The starting design was a nanobody modelled against a ubiquitin-like domain-containing protein from Lactococcus. Nothing was measured in a laboratory: every structure was predicted, and every effect was judged from the computed interface.

Target sequence: MFEITLVMQNDEMDIVIPKKVTFGRLRSLLRSLFLEHGNALPENILLKIQGKTVRLQDSDWLSDFGIGNGEKIEIVIGEGGES

Starting binder sequence: EVQLLESGGGEVQPGGSLRLSCAASGFFFLFADMSWYRQAPGKQREWVSTIKSGGSTEYAESVKGRFTISRDNAKNTLYLQMSSLRAEDTAVYYCAAKQIPSLHGDIPIIPSPMYWGQGTLVTVKP

The predicted pose of the binder on its target:
């Protein structure tokens, strides 16, 4: 299990994620977590790894890209021209 | 960076009502237990009310039936509706937040420290 900081806009929390997880699976797990607490995140959310310029596909394993403990993973909602 | 910004305090007559608000940012409000505390001059800070992330509420005996805690998860805002106010309700009211471990299957939430606002003064006077 990896401990990471989940970020959305300026909100943060620390969570635990599986060591072996694909990008698509992680997105699905995050959507499920929020939905359980009454927040239905859009299906088209993006996940950004702070400090890394990686382009992950849904089938990519996070561990193959050196993503582990201490990462900040940002949820980005919408394709509103983020820079 | 966590911010809890209280507002809605002021002076009110006995028997009157006020609604306090607490705007939250810097943490996921959805997954936090939110509380109100108060501190009268010369006294220790005391717990007033808690609303858990799942919506259940708890109240100190001294405020039951007069105060209603609520939350708006879409606006990241905590509320305290105070009615039938008395002189002993005079205090600085503090918003507090704590993220609590989730029992969600594959993604546990790690608990946070307690976060505190700076307070809003409520004065009940004739």
């Amino acid at each position: 299990m990896f401990e990471i900081t989940l970020v959305m806009q300026n909100d943060e929390m620390d969570i635990v994620i599986p060591k072996k997880v694909t990008f698509g699976r992680l997105r699905s797990l995050l959507r499920s977590l929020f939905l359980e607490h009454g927040n239905a995140l859009p299906e088209n959310i993006l996940l950004k790894i702070q400090g890394k310029t990686v382009r992950l596909q849904d089938s990519d394993w996070l561990s193959d890209f050196g993503i582990g403990n201490g990462e900040k993973i940002e949820i980005v909602i919408g394709e509103g021209g983020e820079s | 960076e966590v911010q809890l910004l209280e507002s809605g305090g002021g002076e009110v007559q006995p028997g009157g009502s006020l609604r306090l608000s607490c705007a939250a940012s810097g943490f996921f409000f959805l997954f936090a237990d939110m509380s109100w505390y108060r501190q009268a001059p010369g006294k220790q800070r005391e717990w007033v009310s808690t609303i858990k992330s799942g919506g259940s509420t708890e109240y100190a005996e001294s405020v039951k039936g007069r105060f209603t805690i609520s939350r708006d998860n879409a606006k990241n805002t905590l509320y305290l509706q105070m009615s039938s106010l008395r002189a002993e309700d005079t205090a600085v009211y503090y918003c507090a937040a704590k993220q609590i471990p989730s029992l969600h299957g594959d993604i546990p939430i790690i608990p946070s420290p307690m976060y505190w606002g700076q307070g809003t003064l409520v004065t009940v006077k004739p």

Residues are numbered sequentially along each chain, not by an antibody scheme. The binder sat on the target through CDR1 and CDR3. In CDR1, G26 and F28 lay along the target strand carrying D11 to M13, while L30 and F31 faced the helix around H37. In CDR3, P108 and I110 paired their backbones with target V16 and D14, and H104, D106 and I107 reached toward the same helix. Each trial edited the best design so far, called the reference.

Trial 1 made S102Y in CDR3, where the serine only grazed target L33 and H37. For binding to the target, the edit was predicted to be harmful. The variant could not be placed with confidence, so there were no reliable contacts to explain the loss. The starting design remained the reference.

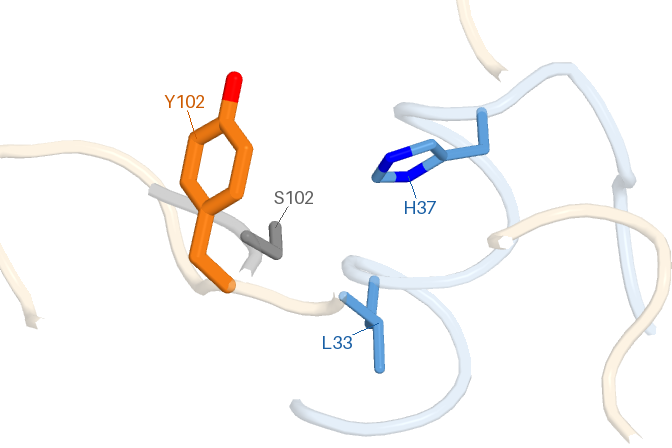
S102Y, laid onto the earlier design's pose near target L33 and H37, with the old side chain gray, the new one orange and target residues blue. Dashes in these pictures mark polar contacts in a single prediction; the text goes by what most predictions agree on, which may be fewer bonds.

Trial 2 made F31L in CDR1. The phenylalanine had rested against target M13, L33, F34 and H37, spanning strand and helix. The prediction for this variant was a regression from the reference, and the edit was dropped. No dependable pose emerged. Leucine is hydrophobic too, so it may have been the size and flat face of the ring that mattered.

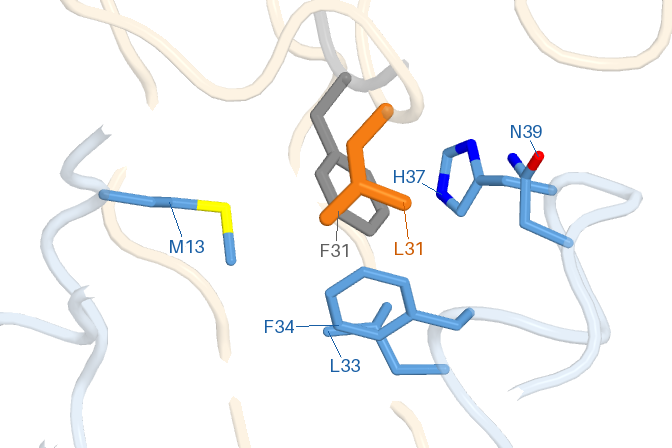
F31L beside target M13, L33, F34, H37 and N39.

Trial 3 combined L30S+I110K. Binder L30 had touched target H37 and N39, and I110 had lain across target E3, D14, I15 and V16. The variant was predicted to bind about as well as the reference, which stayed unchanged. S30 hydrogen-bonded to target N39, while K110 formed a salt bridge with E3 and kept the backbone bond to D14. Packing on target I15 and V16 from that position was lost, as was the contact of binder F28 with L6, so gains and losses may have cancelled.

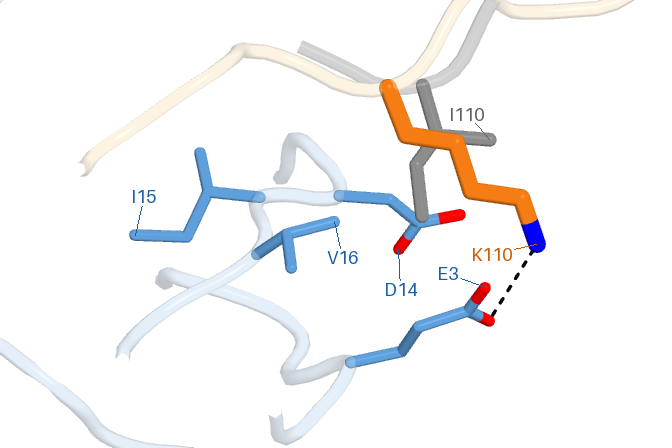
I110K beside target E3, D14, I15 and V16.

Trial 4 combined P108T+I110K in CDR3. The proline had touched target V16 and bonded to its backbone, and the isoleucine had covered E3 and D14 to V16. By prediction, the pair left the binder holding the target far more tightly, and it became the reference. T108 kept the proline's contacts, and K110 kept the isoleucine's while adding the salt bridge to E3. Elsewhere, binder Q99 reached target M13 and H104 bonded to the backbone of target S32 and L33, though binder L30 left N39. Threonine suits an extended strand and may have eased the backbone pairing, but neither edit was tried alone, so the credit belonged to the pair.

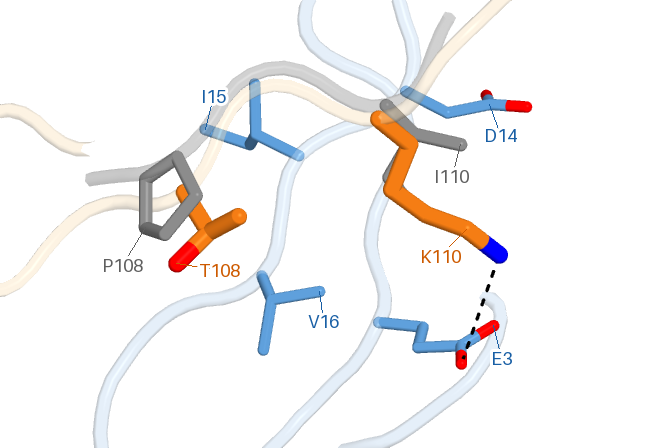
P108T+I110K along target E3, D14, I15 and V16.

Trial 5 made F28H in CDR1, where the ring had nestled among target L6, V7, M8, D11, E12, M13 and F34. With F28H in place, the target was predicted to be engaged far worse than by the reference, and the edit was discarded. The pose was uncertain. A smaller, polar ring was probably a poor match for the leucine, methionine and phenylalanine side chains lining this site.

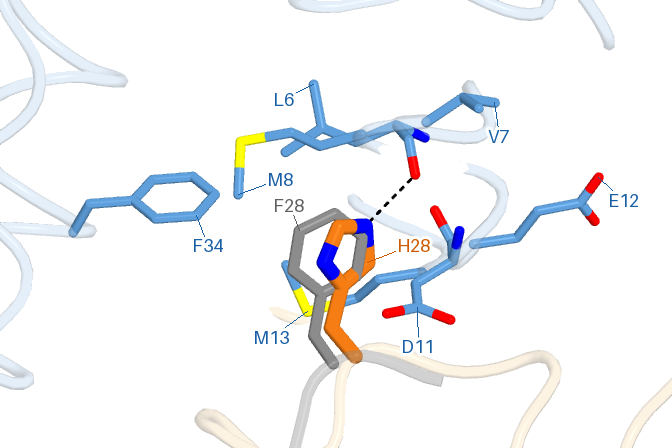
F28H among target L6, V7, M8, D11, E12, M13 and F34.

Trial 6 made I107L in CDR3, where isoleucine had contacted the target's I15, L29 and L30. For predicted binding, the edit was inconsequential, and I107 stayed. Leucine kept target I15 and L30 and traded L29 for I17. Binder H104 also lost its bond to the S32 backbone, and T108 its packing on V16. This hydrophobic patch seemed to accept either branching pattern in a side chain of the same size.

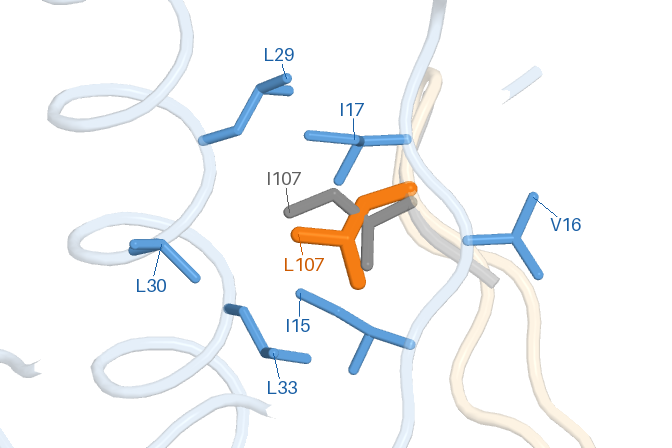
I107L near target I15, I17, L29 and L30.

Trial 7 made D106W in CDR3. The aspartate had touched target P18 and L29 and formed a salt bridge with R25. The computed result was an improvement on the reference, and W106 was carried forward. Tryptophan spread over target I17, P18, V21, R25, L26 and L29. Binder H104 gained contact with L29, while H104 and T108 showed the same losses as in trial 6. Covering a broad, largely nonpolar surface was apparently worth more than the salt bridge.

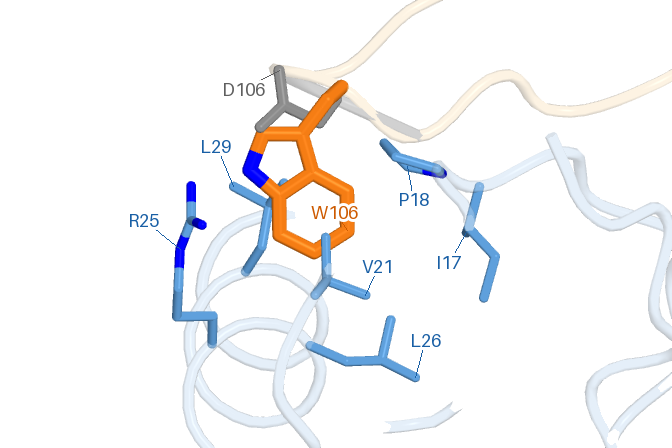
D106W against target I17, P18, V21, R25, L26 and L29.

Trial 8 combined F27Y+F31S in CDR1. F27 had only brushed target D11 and E12, whereas F31 had pressed on M13, L33, F34 and H37. This variant was expected to bind the target far worse and was not kept. Y27 met target M8 and Q9 and bonded through its backbone to D11, but S31 retained just a faint contact with H37. The surroundings shifted too: binder E1 bonded to target N10 and D11, G26 lost its bond to D11, and binder L30 gained contact with M13 as Q99 lost it. Removal of the F31 ring was a plausible cause, given trial 2, although the two edits could not be separated.

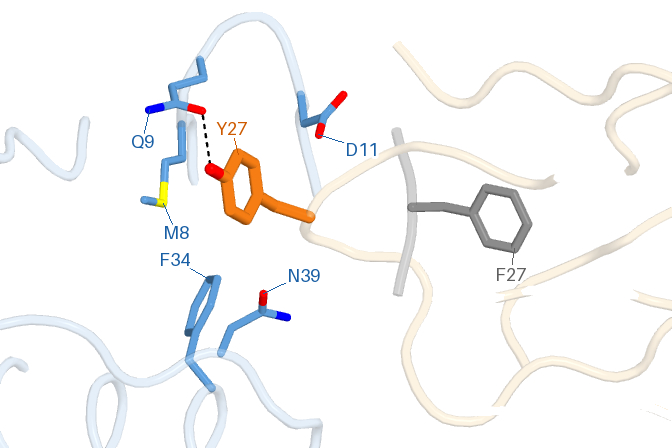
F27Y near target M8, Q9 and D11, with the old binder laid onto the new pose.

Trial 9 combined Q99V+K110W in CDR3. Q99 had touched target M13, and K110 had lain on D14 and V16 while pairing its charge with E3. In the model, these edits left the binder holding the target far less tightly, so the reference stood. V99 made no consistent contact. W110 kept its packing on D14 and V16 and the backbone bond, but lost E3. An acidic neighbourhood probably favors lysine over tryptophan, though Q99V may have shared the blame.

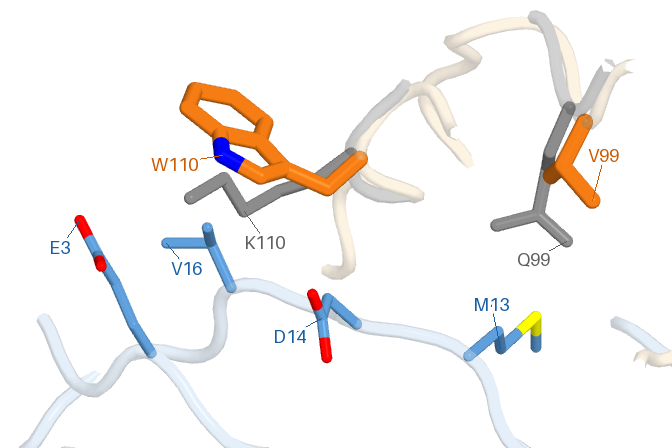
Q99V+K110W with target E3, M13, D14 and V16.

Trial 10 made F31Y, adding a hydroxyl to the CDR1 ring that sat against target M13, L33, F34 and H37. With tyrosine in place, predicted engagement was worse than for the reference, and F31 stayed. Y31 hydrogen-bonded to the backbone of target L33 but no longer touched F34. Accommodating the hydroxyl may have displaced the ring, at a cost in packing that the new bond did not repay.

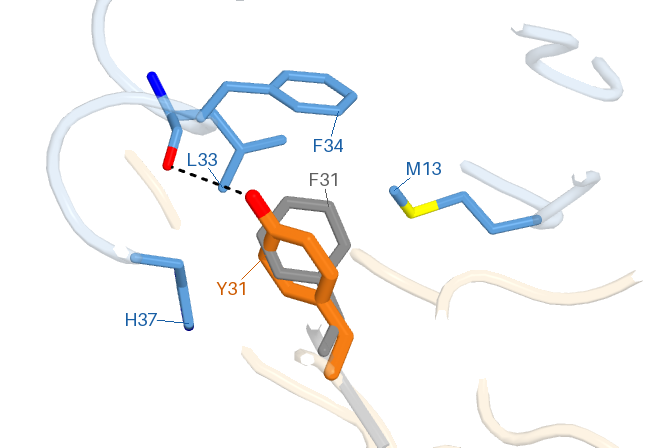
F31Y against target M13, L33, F34 and H37.

Trial 11 combined L30Y+I109M, one edit in each loop. Binder L30 had contacted target H37, and I109 had contacted M13 and L33. For binding to the target, the pair was computed to be harmful, and neither edit was retained. Y30 left H37 for target F34 and N39, hydrogen-bonding to the latter, while M109 kept the same partners as isoleucine. The contacts did not clearly explain the decline or show which edit caused it.

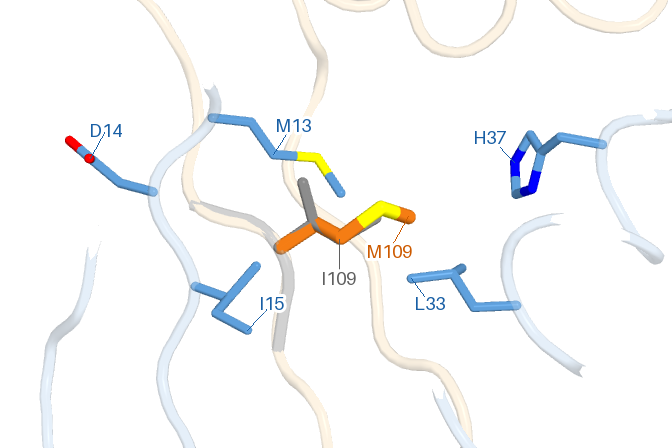
I109M near target M13, D14, I15, L33 and H37.

Trial 12 made H104R in CDR3. The histidine had fitted against target L29, S32, L33 and E36, with hydrogen bonds to S32, E36 and the L33 backbone. The prediction was a large regression from the reference, so H104 stayed. Arginine formed a salt bridge with E36 and still touched L33, but the rest of the network disappeared. The compact ring seemed to fit the helix surface in a way that a long, flexible side chain could not, even with a complementary charge.

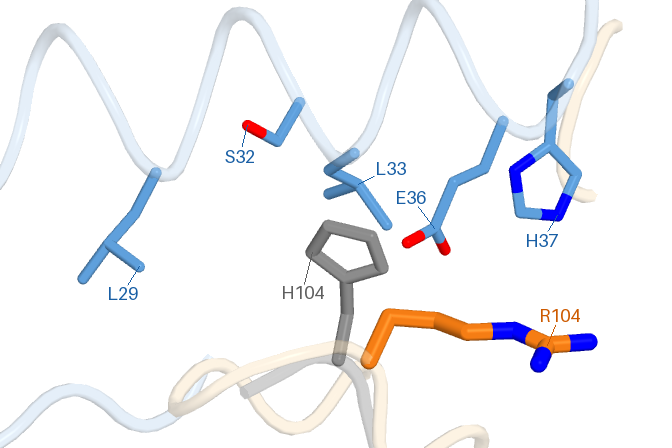
H104R beside target L29, S32, L33, E36 and H37.

Trial 13 combined G26A+F28N in CDR1. The glycine backbone had bonded to target D11, and F28 had filled the site formed by L6, M8, D11, E12, M13 and F34. The variant was predicted to bind far worse and was set aside. It had no trustworthy pose. A polar replacement for F28 probably hurt, as in trial 5, and alanine may also have restricted a backbone shape available to glycine.

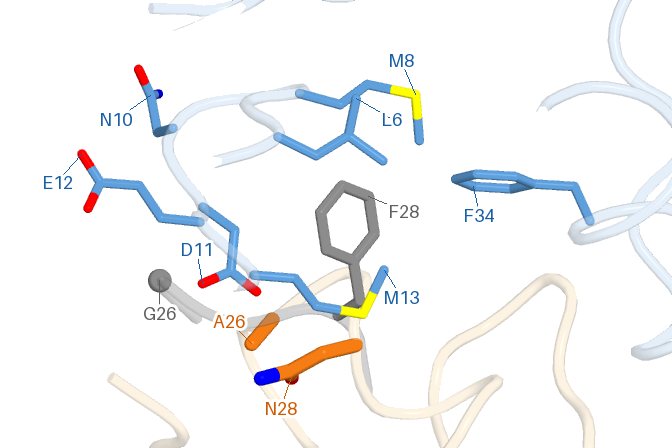
G26A+F28N near target L6, M8, D11, E12, M13 and F34.

Trial 14 made S102Y on the current reference, in which this CDR3 serine had no persistent target contact. The edit was predicted to leave the binder holding the target more tightly, and Y102 joined the reference. Its ring lay on target L33 and H37, and it hydrogen-bonded to E36, while binder Q99 lost contact with M13. The same edit had been unfavorable in trial 1. T108, K110 and W106 had arrived since then and may together have positioned the loop so that tyrosine could fit against the helix.

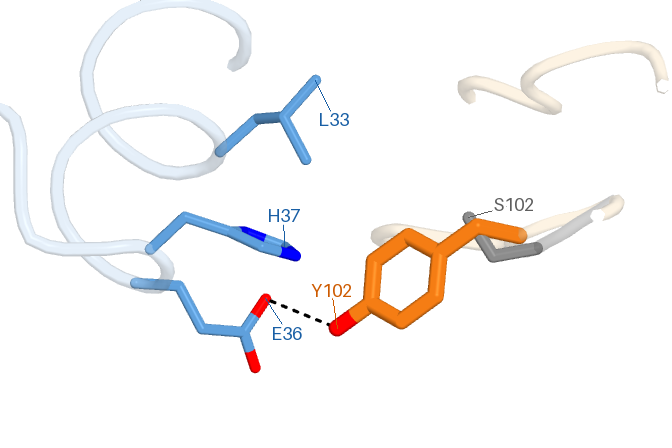
S102Y beside target L33, E36 and H37.

Trial 15 made I107H in CDR3, where isoleucine was surrounded by the target's I15, L26, L29 and L30. With I107H in place, modelled binding was far worse than for the reference, and the edit was rejected. No reliable placement was obtained. Since leucine had been tolerated here, the likely problem was burying a polar ring among aliphatic side chains.

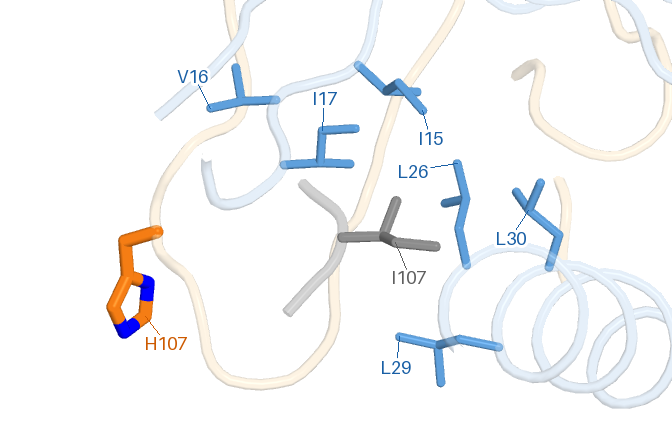
I107H, laid onto the earlier design's pose, near target I15, L26, L29 and L30.

Trial 16 made F27N in CDR1, replacing a residue that only skimmed target D11 and E12. For predicted binding, the edit was very harmful, and F27 stayed. N27 touched target M8 and hydrogen-bonded to the M8 backbone, Q9 and D11. A backbone bond to target D11 passed from binder G26 to F28, and Q99 regained M13. These contacts did not account for so large a loss. The phenylalanine may have supported the shape of the loop, which also shifted its contacts in the variant carrying F27Y.

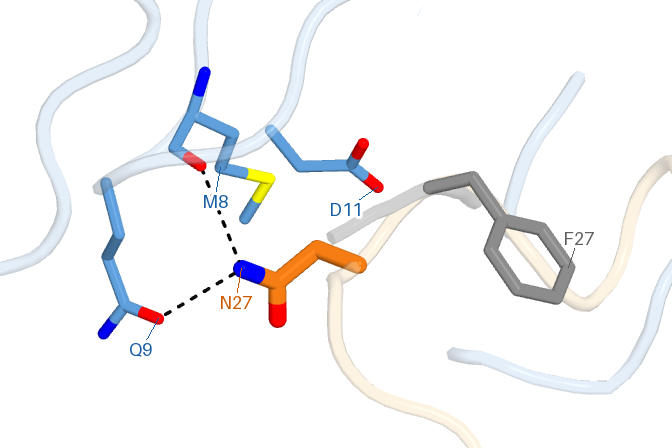
F27N near target M8, Q9 and D11, with the old binder laid onto the new pose.

The best design overall was the reference established in trial 14, carrying S102Y+D106W+P108T+I110K. Its interface was modelled with confidence, and it was predicted to bind far better than the starting design.

Final binder sequence: EVQLLESGGGEVQPGGSLRLSCAASGFFFLFADMSWYRQAPGKQREWVSTIKSGGSTEYAESVKGRFTISRDNAKNTLYLQMSSLRAEDTAVYYCAAKQIPYLHGWITIKPSPMYWGQGTLVTVKP

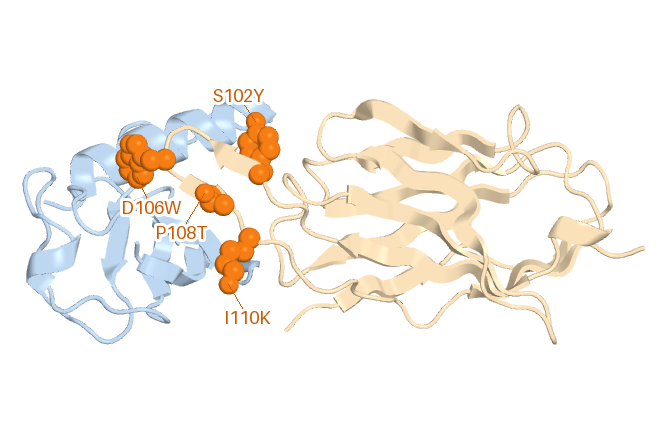
The whole final complex, with the target pale blue, the binder pale orange and the side chains that differ from the start as orange spheres.

The predictions favored a binder that paired its backbone with the target's strand and covered the hydrophobic surface between that strand and the helix. Binder G26, T108 and K110 supplied the pairing, with target E12, V16 and D14 respectively. Threonine at 108 and lysine at 110 were favored together, the lysine placing a positive charge beside target E3.

In CDR1, the predictions favored phenylalanine at 28 and 31, and also at 27 despite its slight contact. In CDR3, they favored a broad aromatic side chain at 106, isoleucine or leucine at 107, and histidine at 104 for its hydrogen bonds to the helix. Tyrosine at 102 helped only once the other CDR3 edits were present. They argued against polar replacements at 27, 28 and 107, against shrinking or hydroxylating the ring at 31, and against giving up a close fit for a new hydrogen bond or salt bridge.